# A nanobody against Bartonella inositol monophosphatase

The surface of Bartonella inositol monophosphatase covered by this nanobody consists of β-strands rich in hydrophobic side chains, bordered by loops bearing both nonpolar and acidic residues. All structures and binding outcomes described here were computed, and none was measured experimentally.

Target sequence: MTETNEKKQYLHLVFGGELKNLKSNQFKNPDDLDVVGIFSSYQSAKEAWQAKAQSSVDNALQRYYIVDLHQFLDTETGDAE

Starting nanobody: QLQLVETGGGLVKPGGSLRLSCVVSGFTSKNYTNAWVRQAPGKELEWVSDILSNGGTAYYADSVKGRFTISTDNAKNTLYLQMSSLKPEDTAVYYCARLEIIGFLIRAYWGQGTQVTVSS

This is the structural model for those sequences.
Amino acid sequence: MTETNEKKQYLHLVFGGELKNLKSNQFKNPDDLDVVGIFSSYQSAKEAWQAKAQSSVDNALQRYYIVDLHQFLDTETGDAE
Amino acid sequence: QLQLVETGGGLVKPGGSLRLSCVVSGFTSKNYTNAWVRQAPGKELEWVSDILSNGGTAYYADSVKGRFTISTDNAKNTLYLQMSSLKPEDTAVYYCARLEIIGFLIRAYWGQGTQVTVSS
């Protein structure tokens, strides 16, 4: 089945910050993050993520993530309070 | 409550230029990115560009790279999109948006949109 012609564009957010410790899933300062950008392909997001990860190798607590924004371009979900 | 208002749309001939503005009021978050997203007639929403809150790093869709420039004036809480070398396929409603990031919580805010029409 060829399904690509009706594709909803998926966006990928790349961001990071300093974790509280090496085993934490919490940021030390969740209001002070490094928001890298939004990317229209996983490959470009991965390239940006890799660049940030390499530039921060001197701080093991500085971690970067790629998050899929499945609903960002869905107008039905854009009215959050 | 965060509000975004777009202005600057209109009718322009192919090859022309427009600058869109988006005034943001009522915000206080430190971690966000600002974006322009467009919707052509009968098409899905298309991401155009985004810029980090510090104004330093900007990203563009391949379809607009080299022709559009995103920028911010944080003193005026305003996001801009300078569009040059406009083509008929750039005809769309242009929305500004803001994504606020607090930890792993992501919230999106949208403007009402401004119409851009590129036609002879």

Residues are numbered sequentially along each chain, not by an antibody scheme. The binder met the target through its CDR loops and part of its framework. Each step mutated the current lead, meaning the best design so far, and was compared with it.

## Step 1: Asp50→Lys

Asp50, in the binder's CDR2, lay against target Ile38. The model suggested that lysine left affinity lower than before. The variant could not be placed reliably, but the longer side chain or reversed charge may have been unsuitable beside this strand.

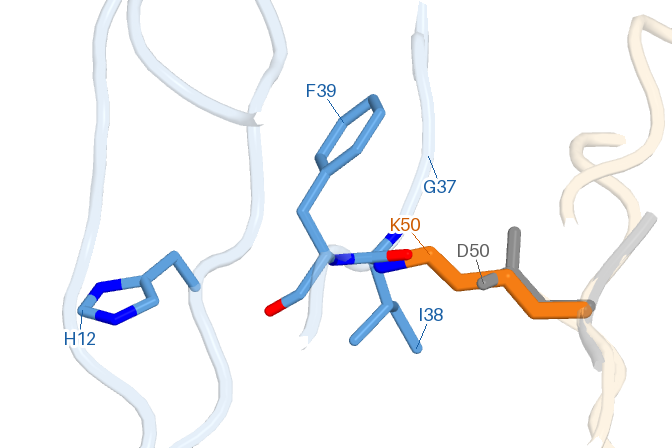
Asp50→Lys overlaid on the earlier pose, with the old side chain gray, the new one orange, and target His12, Gly37, Ile38 and Phe39 blue. In every panel, a dashed line is a polar contact in that particular model; the text counts only contacts that most of the models share.

## Step 2: Leu99→Gln and Phe104→Trp

In CDR3, Leu99 touched target Ile38 and Phe72, while Phe104 met target Phe15, Phe27 and Tyr65. After both mutations, the binder showed a predicted loss in affinity relative to the current lead. No dependable complex emerged. A polar amide among hydrophobic groups, an oversized ring, or both could have been responsible.

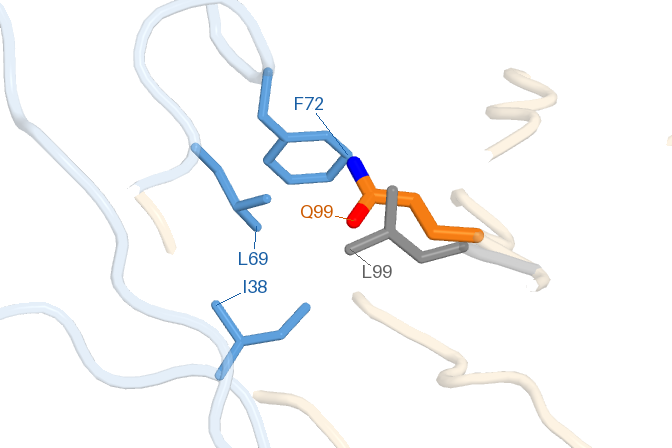
Leu99→Gln overlaid on the earlier pose, beside target Ile38, Leu69 and Phe72.

## Step 3: Leu52→Arg and Ile101→Val

Leu52 in CDR2 rested on target Val35 and Val36, and Ile101 in CDR3 on target Leu13, Phe15 and Val35. The computed verdict on binding was unfavorable. The binder's placement was uncertain, though both adding charge and trimming a side chain could plausibly have weakened nonpolar packing.

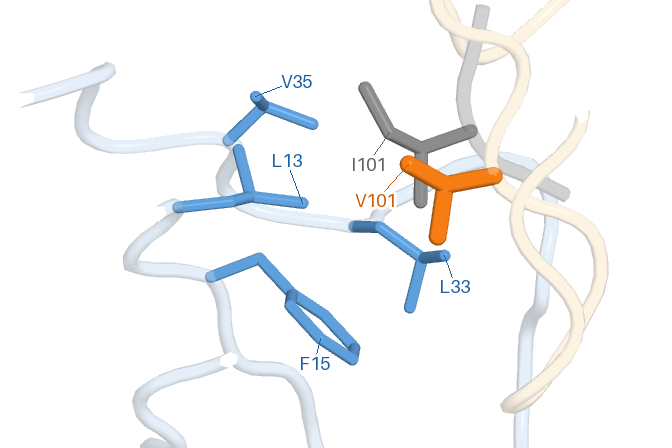
Ile101→Val with target Leu13, Phe15, Leu33 and Val35.

## Step 4: Asn31→Trp and Ile106→Lys

Asn31 in CDR1 hydrogen-bonded to the target backbone at Pro30, Asp31 and Leu33. Ile106 in CDR3 contacted target Leu13, Val67 and Leu69. Predicted binding after these mutations was worse than that of the current lead, with no trustworthy structure. Tryptophan may have crowded the loop, or lysine may have carried charge into a hydrophobic patch.

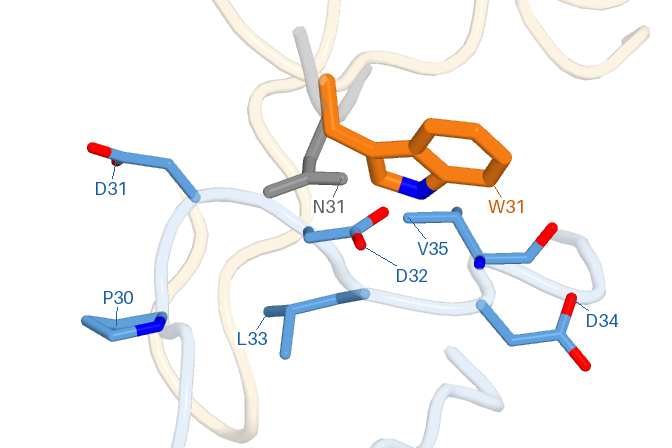
Asn31→Trp overlaid on the earlier pose, along target Pro30 to Val35.

## Step 5: Asn31→Arg

Besides its hydrogen bonds, binder Asn31 leaned on target Asp32 and Leu33. With arginine there, modelled binding deteriorated. The new contacts could not be established, but any attraction to the target's aspartates apparently failed to offset the added length.

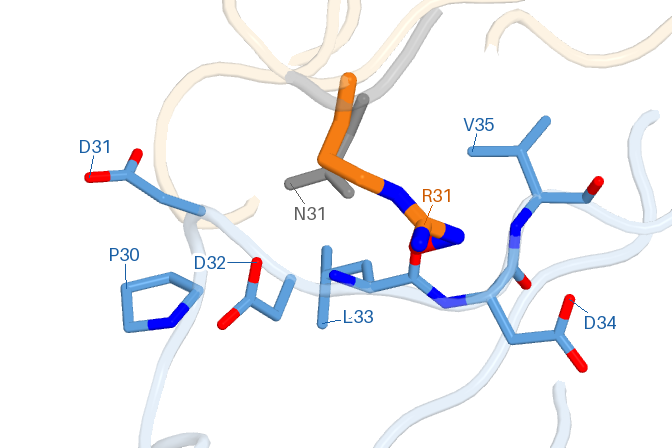
Asn31→Arg beside target Pro30, Asp31, Asp32 and Leu33.

## Step 6: Thr33→His and Leu52→Glu

Thr33 in CDR1 touched target Ile38, and binder Leu52 covered target Val35 and Val36. The model suggested that the pair lowered affinity, so the starting design remained the lead. The geometry was unresolved, but a bulky polar ring and a carboxylate both seemed poor partners for these aliphatic residues.

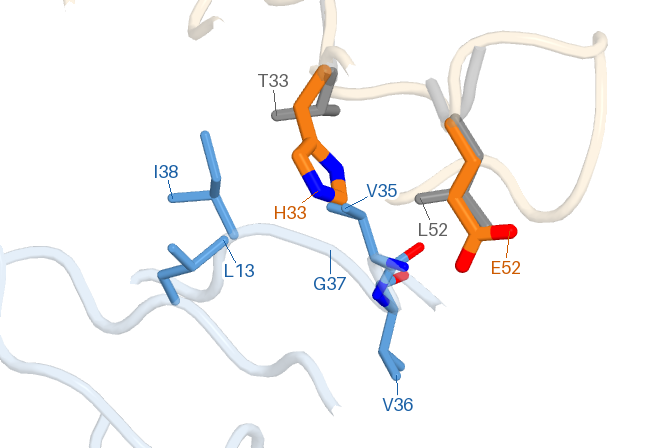
Thr33→His and Leu52→Glu overlaid on the earlier pose, near target Val35 to Ile38.

## Step 7: Asn31→Ser

This mutation shortened the binder side chain that bonded to the backbone of target Pro30, Asp31 and Leu33. The binder showed a large predicted gain in affinity and became the current lead.

Ser31 hydrogen-bonded to the backbone of target Asp31, Asp32 and Leu33. Its neighbor Lys30 gained a backbone-to-backbone bond with target Asp31 and contact with Asp32. Farther away, binder Trp47 traded target Ser40 for Ile38, while binder Val37 and Tyr59 lost contact with target Leu73 and Phe39, respectively. The small hydroxyl side chain probably let CDR1 settle closer to the target loop.

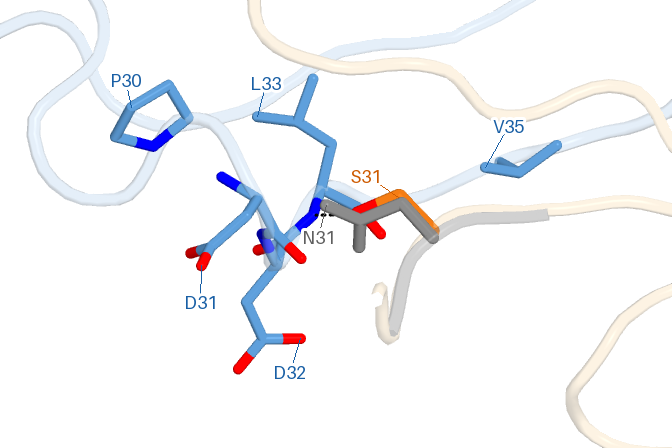
Asn31→Ser with target Pro30, Asp31, Asp32 and Leu33.

## Step 8: Ser29→Arg and Gly103→Met

Ser29 in CDR1 only grazed target Asp31, whereas Gly103 in CDR3 shared a backbone hydrogen bond with target Pro30. The predicted verdict on binding was strongly unfavorable, and no reliable arrangement was found. Glycine permits backbone shapes that methionine resists, so CDR3 may have been distorted, although the arginine could also have contributed.

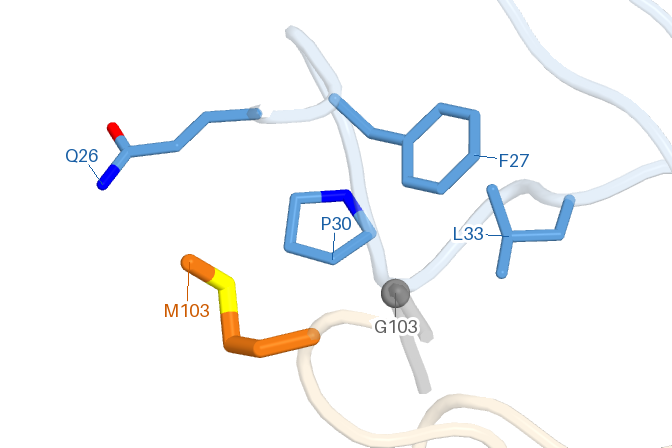
Gly103→Met near target Gln26, Phe27, Pro30 and Leu33.

## Step 9: Thr33→Ile and Leu52→Pro

In the current lead, Thr33 scarcely reached target Ile38, and Leu52 lay along target Val35, Val36 and Gly37. Computed binding after the mutations was better than that of the lead, and both were carried forward.

Ile33 spanned target Val35, Gly37 and Ile38, while Pro52 kept only target Val35. Binder Asp50 gained a hydrogen bond to the backbone of target Ile38, and binder Val37 regained target Leu73. Fuller hydrophobic cover of the strand was a plausible cause, but neither mutation was tested alone.

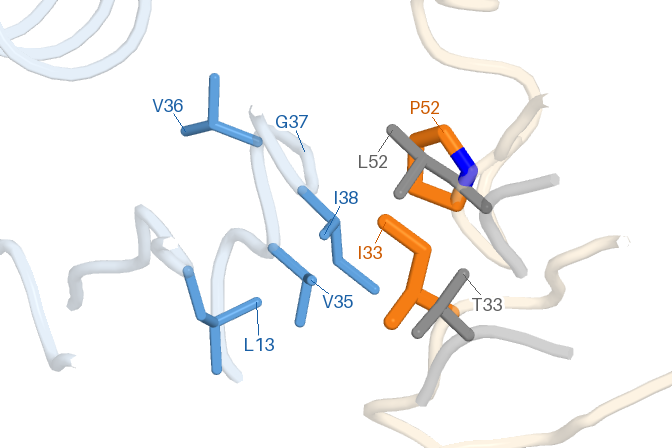
Thr33→Ile and Leu52→Pro along target Val35 to Ile38.

## Step 10: Ile101→Leu

Binder Ile101 sat against target Leu13, Phe15 and Val35. With leucine, predicted binding held steady, and the lead was unchanged. Leu101 kept those partners and added target Leu33. Binder Leu99 gained target Ile38, but binder Ile106 lost target Leu69. The patch seemed to accept either branching pattern.

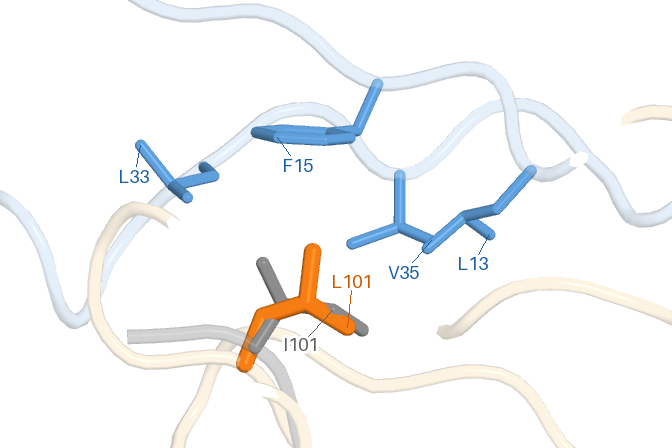
Ile101→Leu among target Leu13, Phe15, Leu33 and Val35.

## Step 11: Ser31→Arg

Binder Ser31 was hydrogen-bonded to the target backbone from Asp31 to Leu33. The model suggested that arginine left affinity lower than before.

Arg31 formed a salt bridge with target Asp32 and still bonded to Leu33, but it lost serine's other hydrogen bonds. Binder Ile102 and Gly103 also lost their contacts with target Pro30. A close fit to the backbone appeared to matter more here than charge pairing.

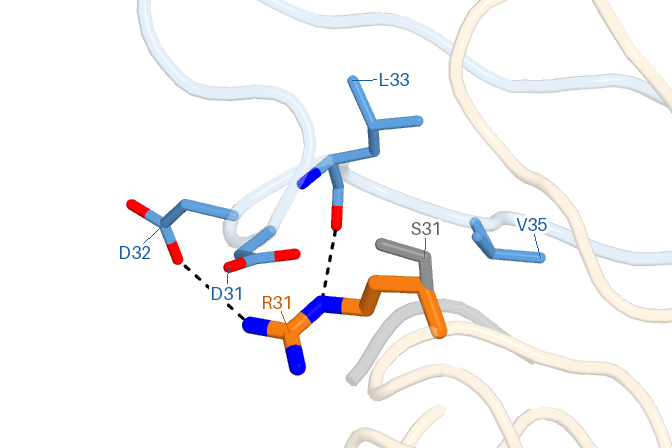
Ser31→Arg with target Asp31, Asp32, Leu33 and Val35.

## Step 12: Lys30→Arg and Phe104→Leu

Binder Lys30 bonded through its backbone to target Asp31 and touched Asp32, while binder Phe104 lay among target Phe15, Phe27 and Tyr65. After both mutations, the binder showed a modelled loss in affinity.

Arg30 merely brushed target Asp31, and Leu104 no longer reached target Phe27. Target Pro30 gained a hydrogen bond from binder Ser31 but lost binder Ile102 and Gly103. Either mutation might have loosened the fit to these loops.

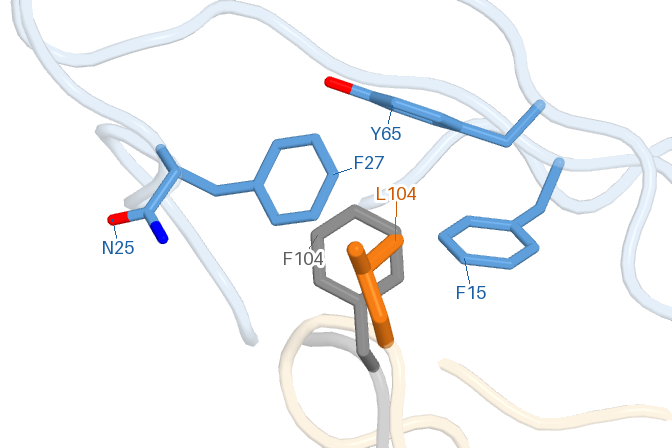
Phe104→Leu beside target Phe15, Asn25, Phe27 and Tyr65.

## Step 13: Tyr32→Asn and Ile101→Leu

Tyr32 in CDR1 made only glancing contact with target Val35, and binder Ile101 still touched target Leu13, Phe15 and Val35. The computed verdict on binding was favorable, and this variant became the current lead.

Asn32 remained just as peripheral. Leu101 exchanged target Val35 for Leu33, binder Leu99 gained target Leu13 and Ile38, and binder Ile106 lost target Leu69. Because Ile101→Leu alone had been neutral, the gain pointed to Asn32, by itself or together with the leucine. Its own contacts did not explain this; removing the ring may have let CDR3 repack.

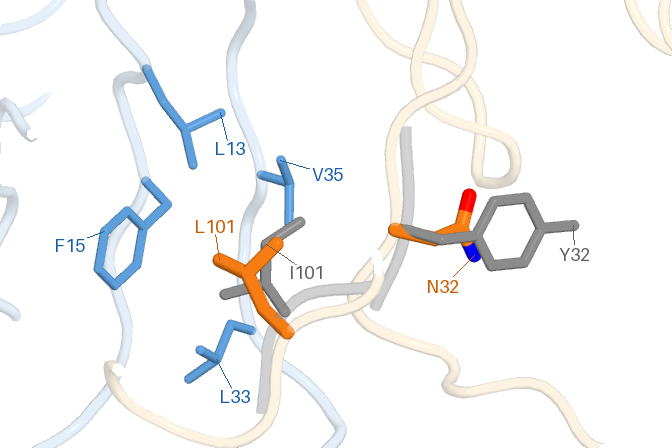
Tyr32→Asn and Ile101→Leu with target Leu13, Phe15, Leu33 and Val35.

## Step 14: Phe104→Met

The ring of binder Phe104 contacted target Phe15, Phe27 and Tyr65. Predicted binding with methionine was on par with that of the current lead, which kept phenylalanine. Met104 retained only target Phe15, suggesting that a flexible, polarizable side chain could serve without engaging the whole aromatic cluster.

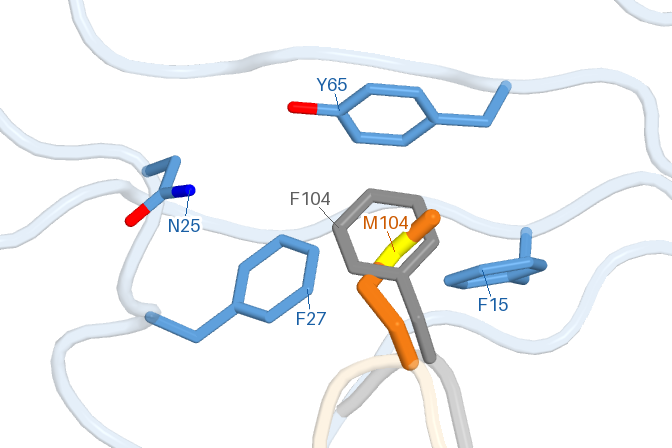
Phe104→Met near target Phe15, Asn25, Phe27 and Tyr65.

## Step 15: Ile33→Gln and Asp50→Lys

Binder Ile33 covered target Val35, Gly37 and Ile38, and binder Asp50 bonded to the backbone of that same Ile38. With both replaced, modelled binding deteriorated sharply, leaving no credible structure to inspect. Lysine cannot accept a hydrogen bond as aspartate does, and it had been unfavorable alone in the starting design. Glutamine may have added the cost of burying a polar group.

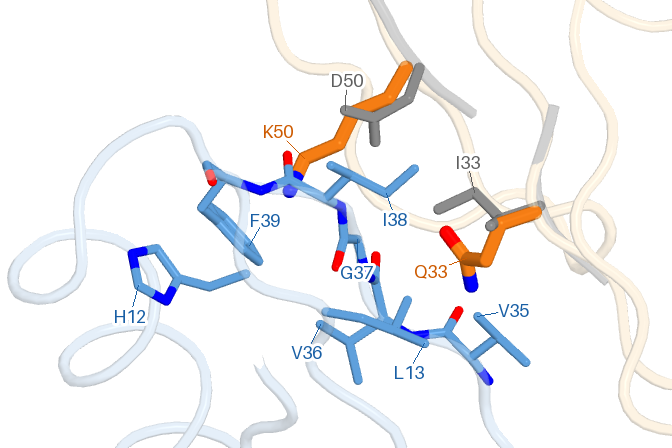
Ile33→Gln and Asp50→Lys overlaid on the earlier pose, along target Val35 to Phe39.

## Step 16: Ile33→Val

This mutation removed a carbon from the binder side chain lying across target Val35, Gly37 and Ile38. The model suggested that affinity stayed about where it was, and isoleucine was retained. Val33 lost target Gly37, and binder Lys30 lost its backbone bond to target Asp31. A β-branched hydrophobe reaching target Val35 and Ile38 was apparently sufficient.

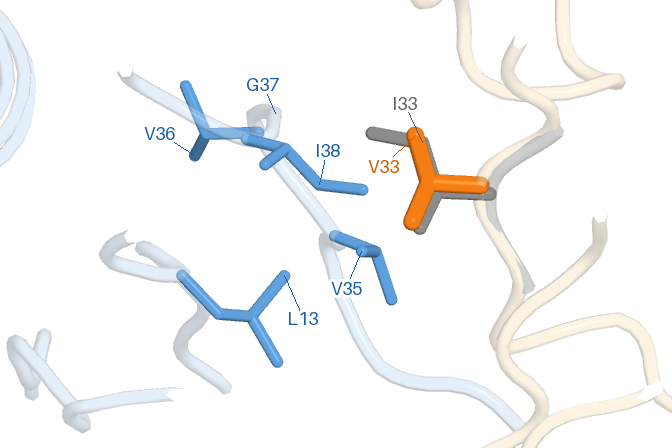
Ile33→Val beside target Leu13 and Val35 to Ile38.

## Step 17: Asn32→Tyr and Phe104→Leu

Binder Asn32 hardly touched target Val35, while binder Phe104 engaged target Phe15, Phe27 and Tyr65. After these mutations, the binder showed a large predicted loss in affinity relative to the current lead.

Tyr32 stayed marginal, Leu104 lost target Tyr65, and binder Leu99 lost target Leu13. Restoring tyrosine probably undid the gain of step 13, and leucine may have added to the loss. Lost aromatic contact alone was a weak explanation, since methionine had given up more without penalty.

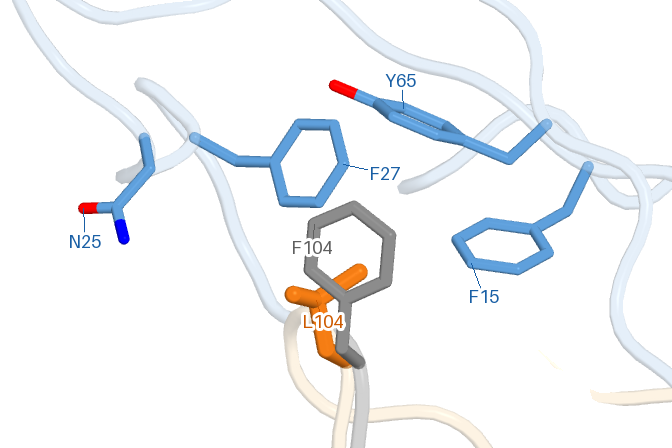
Phe104→Leu with target Phe15, Asn25, Phe27 and Tyr65.

## The resulting design

The best design overall came from step 13 and carried Asn31→Ser, Tyr32→Asn, Thr33→Ile, Leu52→Pro and Ile101→Leu. Its interface was modelled with confidence, and its predicted binding was far better than that of the start.

Final sequence: QLQLVETGGGLVKPGGSLRLSCVVSGFTSKSNINAWVRQAPGKELEWVSDIPSNGGTAYYADSVKGRFTISTDNAKNTLYLQMSSLKPEDTAVYYCARLELIGFLIRAYWGQGTQVTVSS

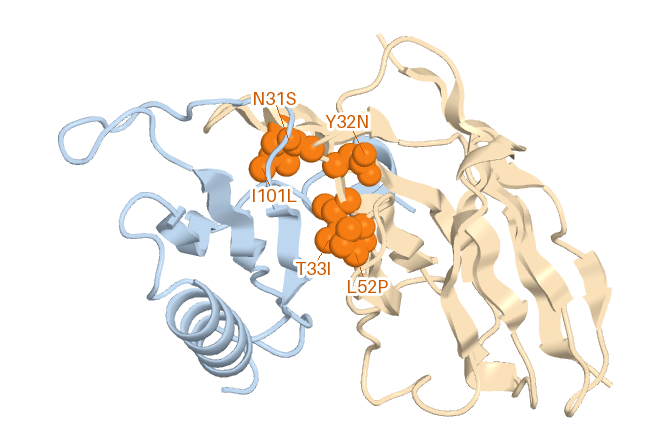
The whole final complex, with the target pale blue, the binder pale orange, and side chains that differ from the start as orange spheres.

## What this target wants from a binder

At the target's Pro30 to Leu33 loop, the predictions favored hydrogen bonds to the backbone. Small, polar serine suited binder position 31 best, with further bonds coming from binder Ser29, Lys30 and Gly103.

Over the strands, they favored nonpolar cover: isoleucine or valine at binder position 33, leucine or isoleucine at 101, and phenylalanine or methionine at 104. Binder Leu99 and Ile106 completed this patch, and Asp50 anchored it to the backbone of target Ile38. Binder Val37, Leu45, Ala108 and Trp110 covered target Phe72 and Leu73 but were never varied. Binder Asn32 and Pro52 were favored, though each arrived with another mutation.

The predictions argued directly against arginine at binder position 31, despite the acidic target residues nearby, and against lysine at 50. Paired mutations argued more tentatively against charge at 52 or 106, sizable polar groups at 33 or 99, leucine or tryptophan at 104, and replacing Gly103.